The target is a helix-turn-helix domain protein from Bacillota.

Target sequence: MNVNKLKGKIVENEMNIRELAEKIGVDRSTLYRKLNNKGDTLSIKEANRIVYVLNLTKEEATAIFFNIDVASCAKKESEKGVECF

Starting antibody Fv, with VH and VL each numbered sequentially: VH: EVQLVQSGAEVKKPGASVKVSCKASGYTFTDSIMHWVRQAPGQGLEWIGGILPSPGTKKYRQKFQGRVTMTADTSTSTVYMELSSLRSEDTAVYYCARTDWAAGPNFYGQAFDVWGQGTLVTVSS VL: DVQVTQSPSSLSASVGDRVTITCRSSQSNSSSGSFNSLSWYLHKPGKAPQLLIYEASNRASGVPDRFSGSGSGTDFTLTISSLQPEDFATYYCMQSEGPLSTFGQGTKVEIK

Backbone model:
């Protein structure tokens, strides 16, 4: 998981981690711990909630949660289309 | 077995409000998004907004911001949509529909796999 | 705001015909193909809409195999390989991006 990209998106949405925790319905301390551990314990359900709350695009969510650089996929649109995942 | 059951038809005057309910059963209510979609006579489908039932985080189409309020009651597995300052243009069939997250990752967008039966709201003077 | 345009607005076809409906989304300065979550719905008067295709090409459970979806980026197609009497309906595509969803204007398919 790319925690730094996630933190960037939180700031872009004019939030902090506490506000994000409230809007996705998880405990603030729990979210802080999970993000400090590189997000390795973040569930699929929690990731889906974060994508919803932060209005993340498919490319942004893929870059954050699967550690894939979406920018390189966009430059290669003629090759495989969706194979950047 | 997954069902969305909506409240009955409503007749309202301009300027009033309407509150439509959608009761979910057969799945884990908090593992999905509930959406509201309407169809005015002779028109296509129009997405109004959605709610994450717990903790109640909402997203609205900008055109409805300020007139729509969505709420959820997790104890009854029910979502509500209230539309205020009704106009004749708000006459429509209103549907609830869900996006299910329990089946796996849905990072990439929404598909509405189960729909309620619809609620006719008529706004007439 | 994303605009989603279907073509044609209506069509008439006979039982057994191959029917093709297209869906195109507008772009707002994105080259990333952010419209990859496209779904197709069937809607008959007096009934709830029914999901046919999700993620551009996957048939929903219970949907007959005469329905297929294809496309990527901004251009998508629903194909009915052999139209049946029960297939007369209005068909909608829906582009989803994050929490926001936008329907196309609909394509009315009439059996003739």
């Amino acid at each position: 998981m790319n925690v730094n990209k996630l933190k960037g998106k939180i700031v872009e949405n004019e939030m902090n981690i506490r506000e994000l925790a409230e809007k996705i319905g998880v405990d603030r301390s729990t979210l802080y711990r999970k993000l400090n551990n590189k997000g390795d314990t973040l569930s699929i359900k929690e990731a889906n909630r974060i994508v919803y709350v932060l209005n993340l695009t498919k490319e942004e969510a893929t870059a954050i949660f699967f550690n894939i650089d979406v920018a390189s996929c966009a430059k290669k649109e003629s090759e495989k289309g969706v194979e950047c995942f | 077995e997954v069902q969305l059951v909506q409240s009955g038809a409503e007749v309202k005057k301009p300027g009033a409000s309407v509150k439509v309910s959608c009761k979910a059963s057969g799945y884990t209510f908090t593992d999905s998004i509930m959406h509201w979609v309407r169809q005015a006579p002779g028109q296509g489908l129009e997405w109004i907004g959605g709610i994450l039932p717990s903790p109640g985080t909402k997203k609205y189409r900008q055109k409805f911001q300020g007139r729509v309020t969505m709420t959820a009651d997790t104890s009854t597995s029910t979502v509500y949509m209230e539309l205020s300052s009704l106009r004749s243009e708000d006459t429509a069939v209103y549907y609830c529909a869900r996006t299910d997250w329990a089946a796996g990752p849905n990072f990439y967008g929404q598909a509405f796999d189960v729909w309620g039966q619809g609620t006719l709201v008529t706004v007439s003077s | 705001d994303v605009q989603v345009t279907q073509s044609p607005s209506s069509l008439s076809a006979s039982v057994g015909d191959r029917v093709t409906i297209t869906c195109r989304s507008s772009q707002s300065n994105s080259s990333s193909g952010s419209f990859n979550s496209l779904s197709w719905y069937l809607h008959k008067p007096g009934k709830a809409p029914q999901l046919l295709i999700y993620e551009a090409s996957n048939r929903a459970s219970g949907v007959p195999d005469r329905f297929s979806g294809s496309g990527s980026g901004t251009d998508f197609t629903l194909t009915i390989s052999s139209l049946q009497p029960e297939d007369f309906a209005t068909y909608y595509c829906m582009q989803s991006e994050g929490p926001l969803s936008t329907f196309g204007q609909g394509t009315k398919v009439e059996i003739k």

All structures and outcomes described here come from computation, and none has been checked at the bench.

## Candidate 1: VH position 59

VH p.Lys59Glu reduces predicted binding. This CDR-H2 lysine lies against target Tyr52 and Val53, hydrogen bonding to the Val53 backbone and to Asn55. Glutamate, shorter and unable to donate those bonds, only grazes Tyr52. The loss spreads: VH Gly50 and Leu52 let go of that tyrosine, and VH Tyr108 loses its bond to target Thr62. The starting design remains the template.

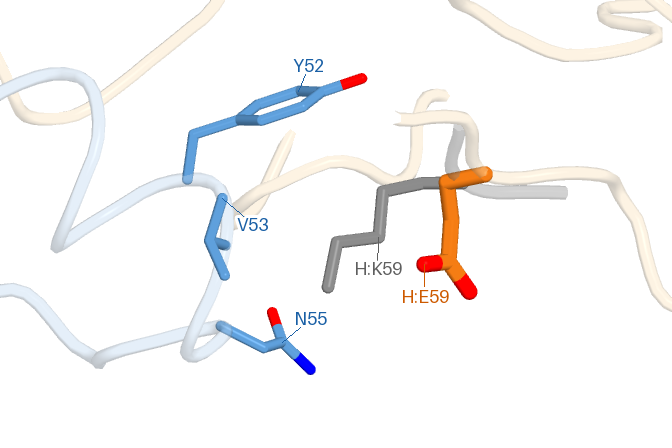
VH p.Lys59Glu, with the old side chain in gray, the new one in orange, and target Tyr52, Val53 and Asn55 in blue. Throughout, dashed lines are the polar contacts of just the one model drawn; only those that persist from model to model count as bonds in the text.

## Candidate 2: VL position 99

With VL p.Pro99Asp, predicted binding is essentially unchanged. The CDR-L3 proline rests on target Tyr52 and Asn55; aspartate gives up the tyrosine but stays against Asn55, adding a backbone hydrogen bond. Elsewhere, VH Phe107 trades target Asn48 for Ala61, and VH Lys59 releases target Val53. Gains and losses appear to cancel, and the template keeps proline.

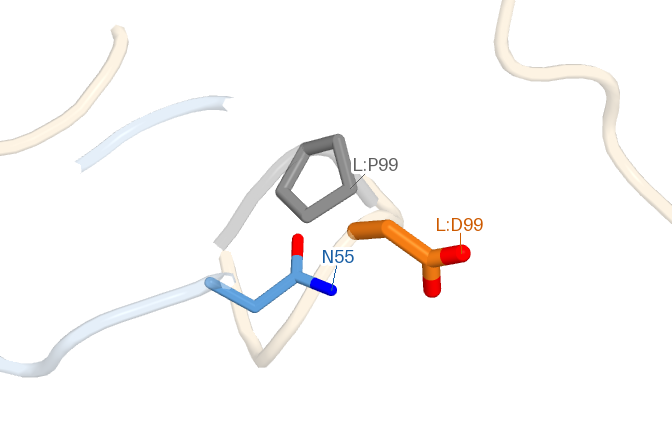
VL p.Pro99Asp beside target Asn55, with the old binder superposed on the new pose.

## Candidate 3: VH position 52

Predicted binding is sharply reduced by VH p.Leu52Glu. The CDR-H2 leucine sits against target Arg49 and Tyr52, whereas the mutant cannot be placed reliably. A nearby arginine might seem to invite an acid, but this spot probably needs nonpolar packing against the arginine stem and tyrosine ring.

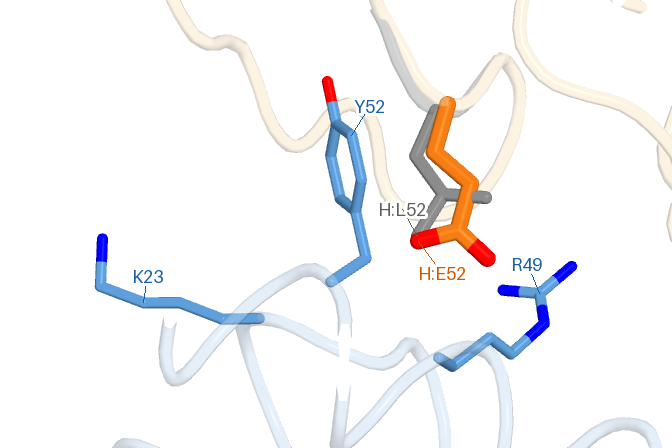
VH p.Leu52Glu overlaid on the earlier pose, with target Lys23, Arg49 and Tyr52.

## Candidate 4: VH position 55

VH p.Pro55Phe gives reduced predicted binding. Proline in CDR-H2 fits against target Lys23, Ile24 and Gly25, where a helix runs into a loop. With phenylalanine the pose is uncertain; the ring may be too bulky, or the CDR may depend on proline's rigidity.

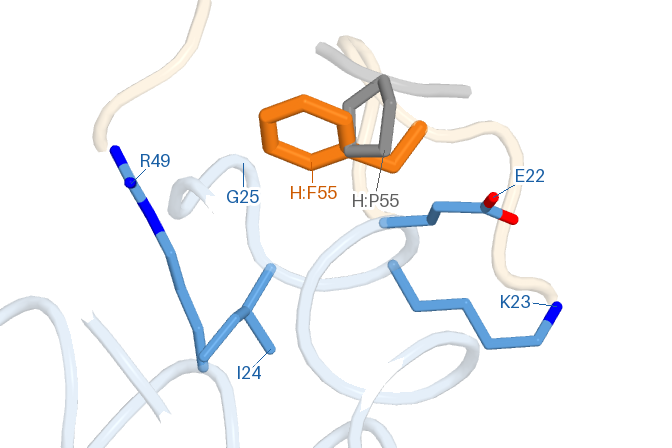
VH p.Pro55Phe near target Glu22 through Gly25 and Arg49.

## Candidate 5: VH position 50 and VL position 99

Together, VH p.Gly50Thr/VL p.Pro99Gln greatly reduce predicted binding. Both original residues meet target Tyr52, the CDR-H2 glycine through a backbone hydrogen bond and the proline through packing. No dependable complex emerges for the pair. Crowding around the tyrosine is plausible, but the effect cannot be assigned to either mutation.

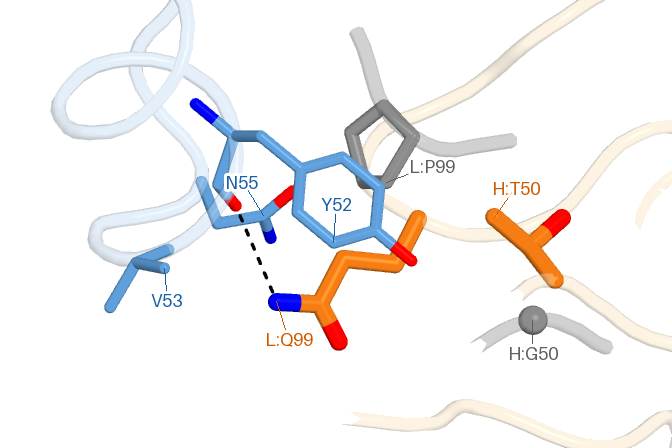
VH p.Gly50Thr/VL p.Pro99Gln with target Tyr52, Val53 and Asn55.

## Candidate 6: VH positions 55 and 101

For VH p.Pro55Leu/p.Trp101Tyr, predicted binding is strongly reduced. The pair replaces the proline at the target's helix end and shrinks the CDR-H3 ring covering target Asn48, Arg49 and Tyr52, leaving the binding mode unresolved. This agrees with a preference for proline at VH 55, although the tyrosine could also contribute.

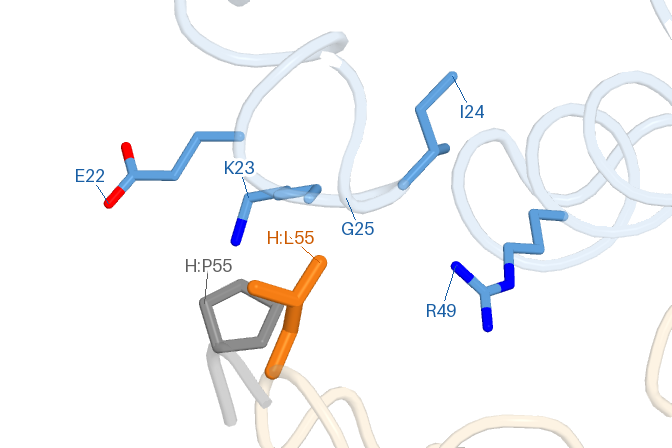
VH p.Pro55Leu near target Glu22 through Gly25 and Arg49.

## Candidate 7: VL position 97

VL p.Glu97Arg improves predicted binding. Neither residue holds a steady target contact from this CDR-L3 position, so local interactions do not explain the result. The pose does shift: the VH Gly104 backbone bonds to target Asn48, and VH Phe107 reaches target Ala61 and Phe65. The charge reversal may therefore act indirectly, through the seating of CDR-H3. This candidate becomes the template.

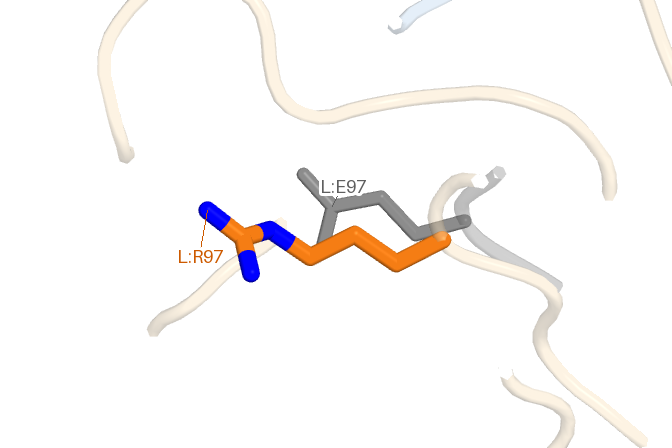
VL p.Glu97Arg, with the old binder superposed on the new pose and no target residue near enough to draw.

## Candidate 8: VH positions 108 and 110

Predicted binding is improved with VH p.Tyr108Gly/p.Gln110Phe, both in CDR-H3. The tyrosine leans on target Lys58, while its replacement only brushes target Val51 and Leu56 through Lys58. The glutamine has no lasting contact, but phenylalanine settles against target Val51 and Tyr52. Relocating the aromatic bulk to this hydrophobic patch seems to outweigh losing the VH Gly104 bond to target Asn48. Neither mutation is tested alone, and both enter the template.

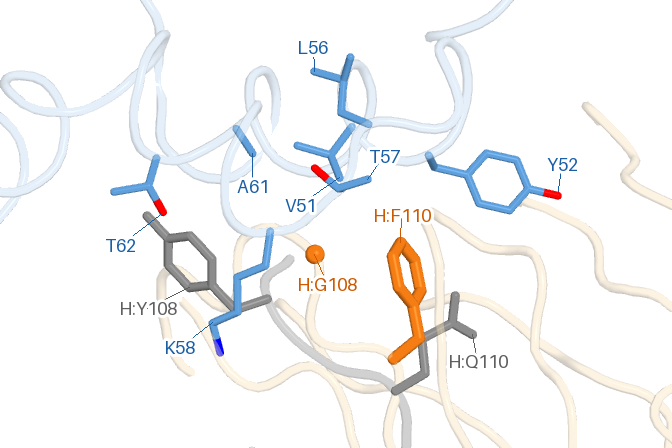
VH p.Tyr108Gly/p.Gln110Phe among target residues including Val51, Tyr52, Leu56 and Lys58.

## Candidate 9: VH position 54

VH p.Ser54Met leaves predicted binding much reduced. The CDR-H2 serine bonds to target Arg49 through its backbone, and the methionine variant has no trustworthy pose. Even a backbone contact can depend on the side chain, perhaps because a long one prevents close approach.

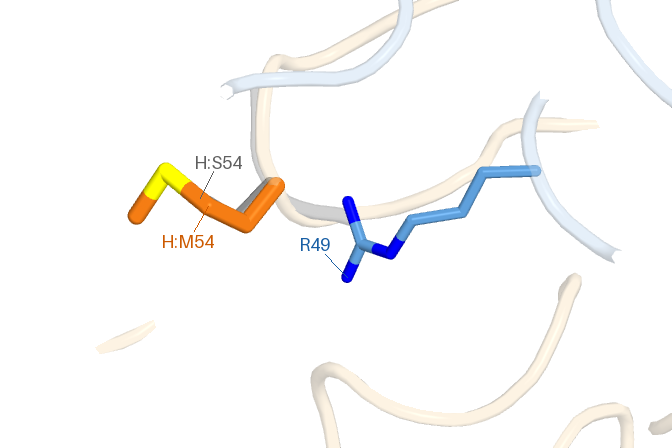
VH p.Ser54Met overlaid on the earlier pose, beside target Arg49.

## Candidate 10: VH position 107 and VL position 55

Combining VH p.Phe107Asp/VL p.Glu55Tyr reduces predicted binding substantially. In the template, the phenylalanine nestles among target Ala47, Asn48, Ala61 and Phe65, and the CDR-L2 glutamate forms a salt bridge with target Lys58. The mutant docks differently, with aspartate pairing with target Arg18 and Arg28 and tyrosine lying on Arg18. These new contacts apparently cannot replace the original hydrophobic anchor and charge pair, whose separate contributions are unknown.

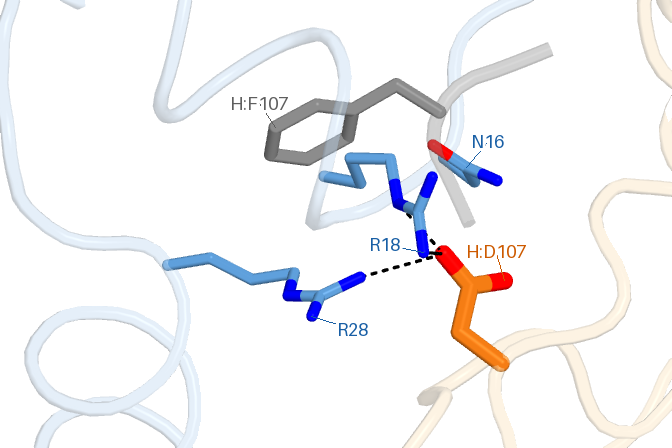
VH p.Phe107Asp with target Asn16, Arg18 and Arg28, the old binder superposed on the new pose.

## Candidate 11: VH position 101

After VH p.Trp101Ile, predicted binding stays about level. Isoleucine retains tryptophan's packing on target Asn48 and Arg49 and exchanges Tyr52 for Lys45. Its backbone and that of VH Gly104 gain bonds to target Asn48, while VH Asp31 loses its packing against target Lys45. An aromatic ring thus seems dispensable, but the template retains tryptophan.

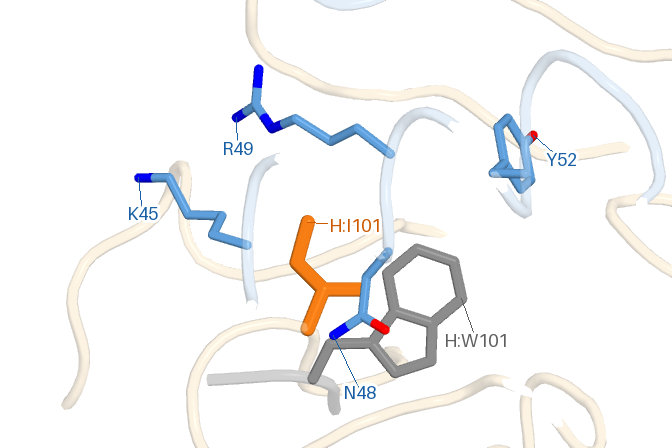
VH p.Trp101Ile with target Lys45, Asn48, Arg49 and Tyr52.

## Candidate 12: VH position 31 and VL position 98

VH p.Asp31Ser/VL p.Gly98Phe brings a large reduction in predicted binding. The CDR-H1 aspartate lies against target Lys45 in a salt bridge, and the CDR-L3 glycine skims target Asn55 and Leu56. The mutant finds no convincing placement. Lost charge, added bulk or both could be responsible.

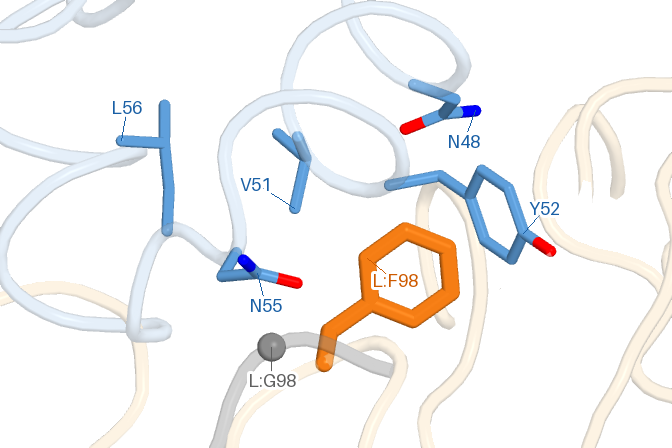
VL p.Gly98Phe overlaid on the earlier pose, with target Asn48, Val51, Tyr52, Asn55 and Leu56.

## Candidate 13: VH position 58

With VH p.Lys58Glu, predicted binding is improved. Lysine and glutamate alike make only glancing contact with target Tyr52 from CDR-H2, so the contacts offer no explanation. Longer-range attraction to the target's basic residues is one possibility. The mutation joins the template.

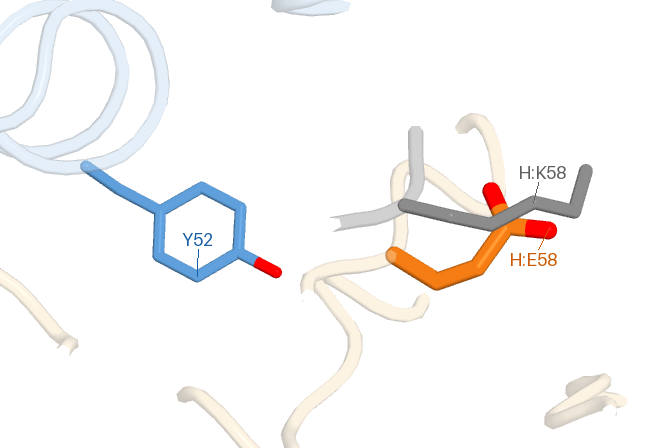
VH p.Lys58Glu near target Tyr52.

## Candidate 14: VL position 98

Predicted binding is greatly reduced by VL p.Gly98Asn. Where glycine hardly meets the target, asparagine presses on target Asn55 and bonds to the backbones of Val51 and Leu56. The pose shifts, bringing VL Phe35 onto target Lys58 but pulling VH Phe110 off target Val51 and VL Pro99 off target Tyr52. The added bonds seem to cost more valuable packing. Together with the phenylalanine variant, this suggests little room for a side chain.

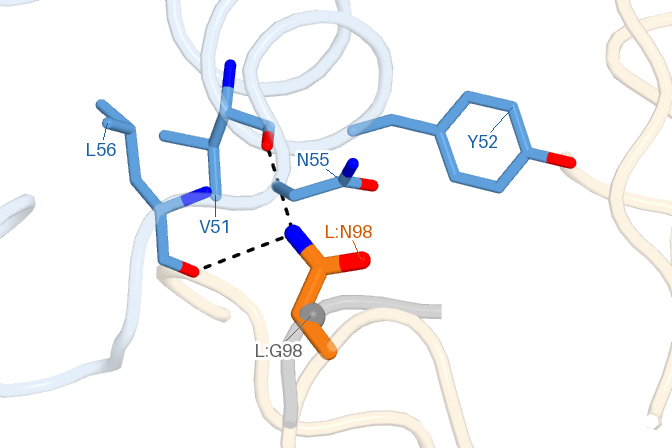
VL p.Gly98Asn with target Val51, Tyr52, Asn55 and Leu56.

## Candidate 15: VH position 31

VH p.Asp31Ile sharply reduces predicted binding. Isoleucine cannot reproduce the salt bridge to target Lys45, and the modelled complex is unreliable. Both candidates lacking this aspartate fare poorly, and this one isolates the position, suggesting that the charge pair matters.

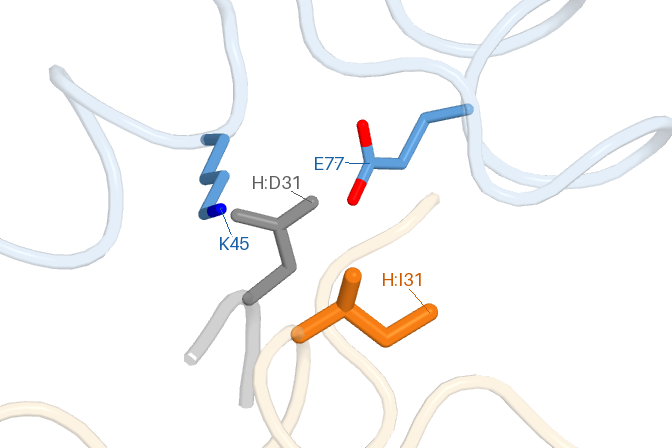
VH p.Asp31Ile with target Lys45 and Glu77.

## The resulting design

The best design is candidate 13, carrying VH p.Lys58Glu/p.Tyr108Gly/p.Gln110Phe and VL p.Glu97Arg. Its predicted binding is greatly improved over the start, and its interface is modelled with confidence. In this complex, VL Arg97 also rests against target Thr57.

Final sequence: VH: EVQLVQSGAEVKKPGASVKVSCKASGYTFTDSIMHWVRQAPGQGLEWIGGILPSPGTEKYRQKFQGRVTMTADTSTSTVYMELSSLRSEDTAVYYCARTDWAAGPNFGGFAFDVWGQGTLVTVSS VL: DVQVTQSPSSLSASVGDRVTITCRSSQSNSSSGSFNSLSWYLHKPGKAPQLLIYEASNRASGVPDRFSGSGSGTDFTLTISSLQPEDFATYYCMQSRGPLSTFGQGTKVEIK

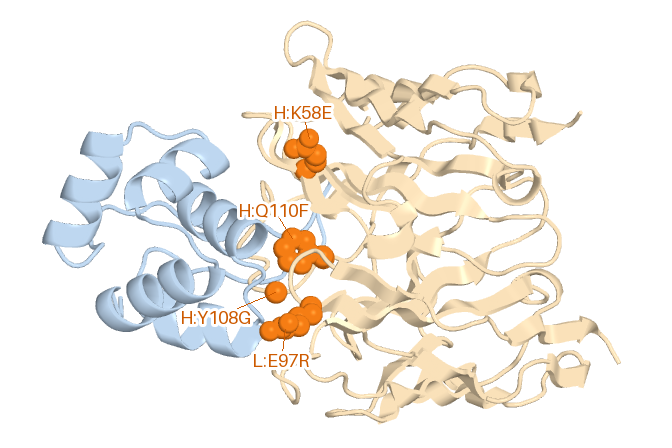
The whole final complex, with the target in pale blue, the binder in pale orange and side chains that differ from the start as orange spheres.

The predictions favor a binder that surrounds target Tyr52 with nonpolar side chains, here VH Ile33, Leu52 and Phe110 and VL Pro99, and extends a hydrophobic group, VH Phe107, onto target Ala47, Ala61 and Phe65. Around this core, they favor acids at VH 31 and probably VL 55, facing target Lys45 and Lys58 respectively, and a long hydrogen bond donor at VH 59 for target Val53 and Asn55. Glutamate at VH 58 and arginine at VL 97 help for less evident reasons. VH 101 accepts tryptophan or isoleucine, and VL 99 tolerates aspartate.

Close approaches appear to need compact residues: serine at VH 54, proline at VH 55, and glycine at VL 98 and possibly VH 50. The predictions disfavor extra bulk at those positions, acids at VH 52 or 59, and new polar contacts gained at the expense of the central packing.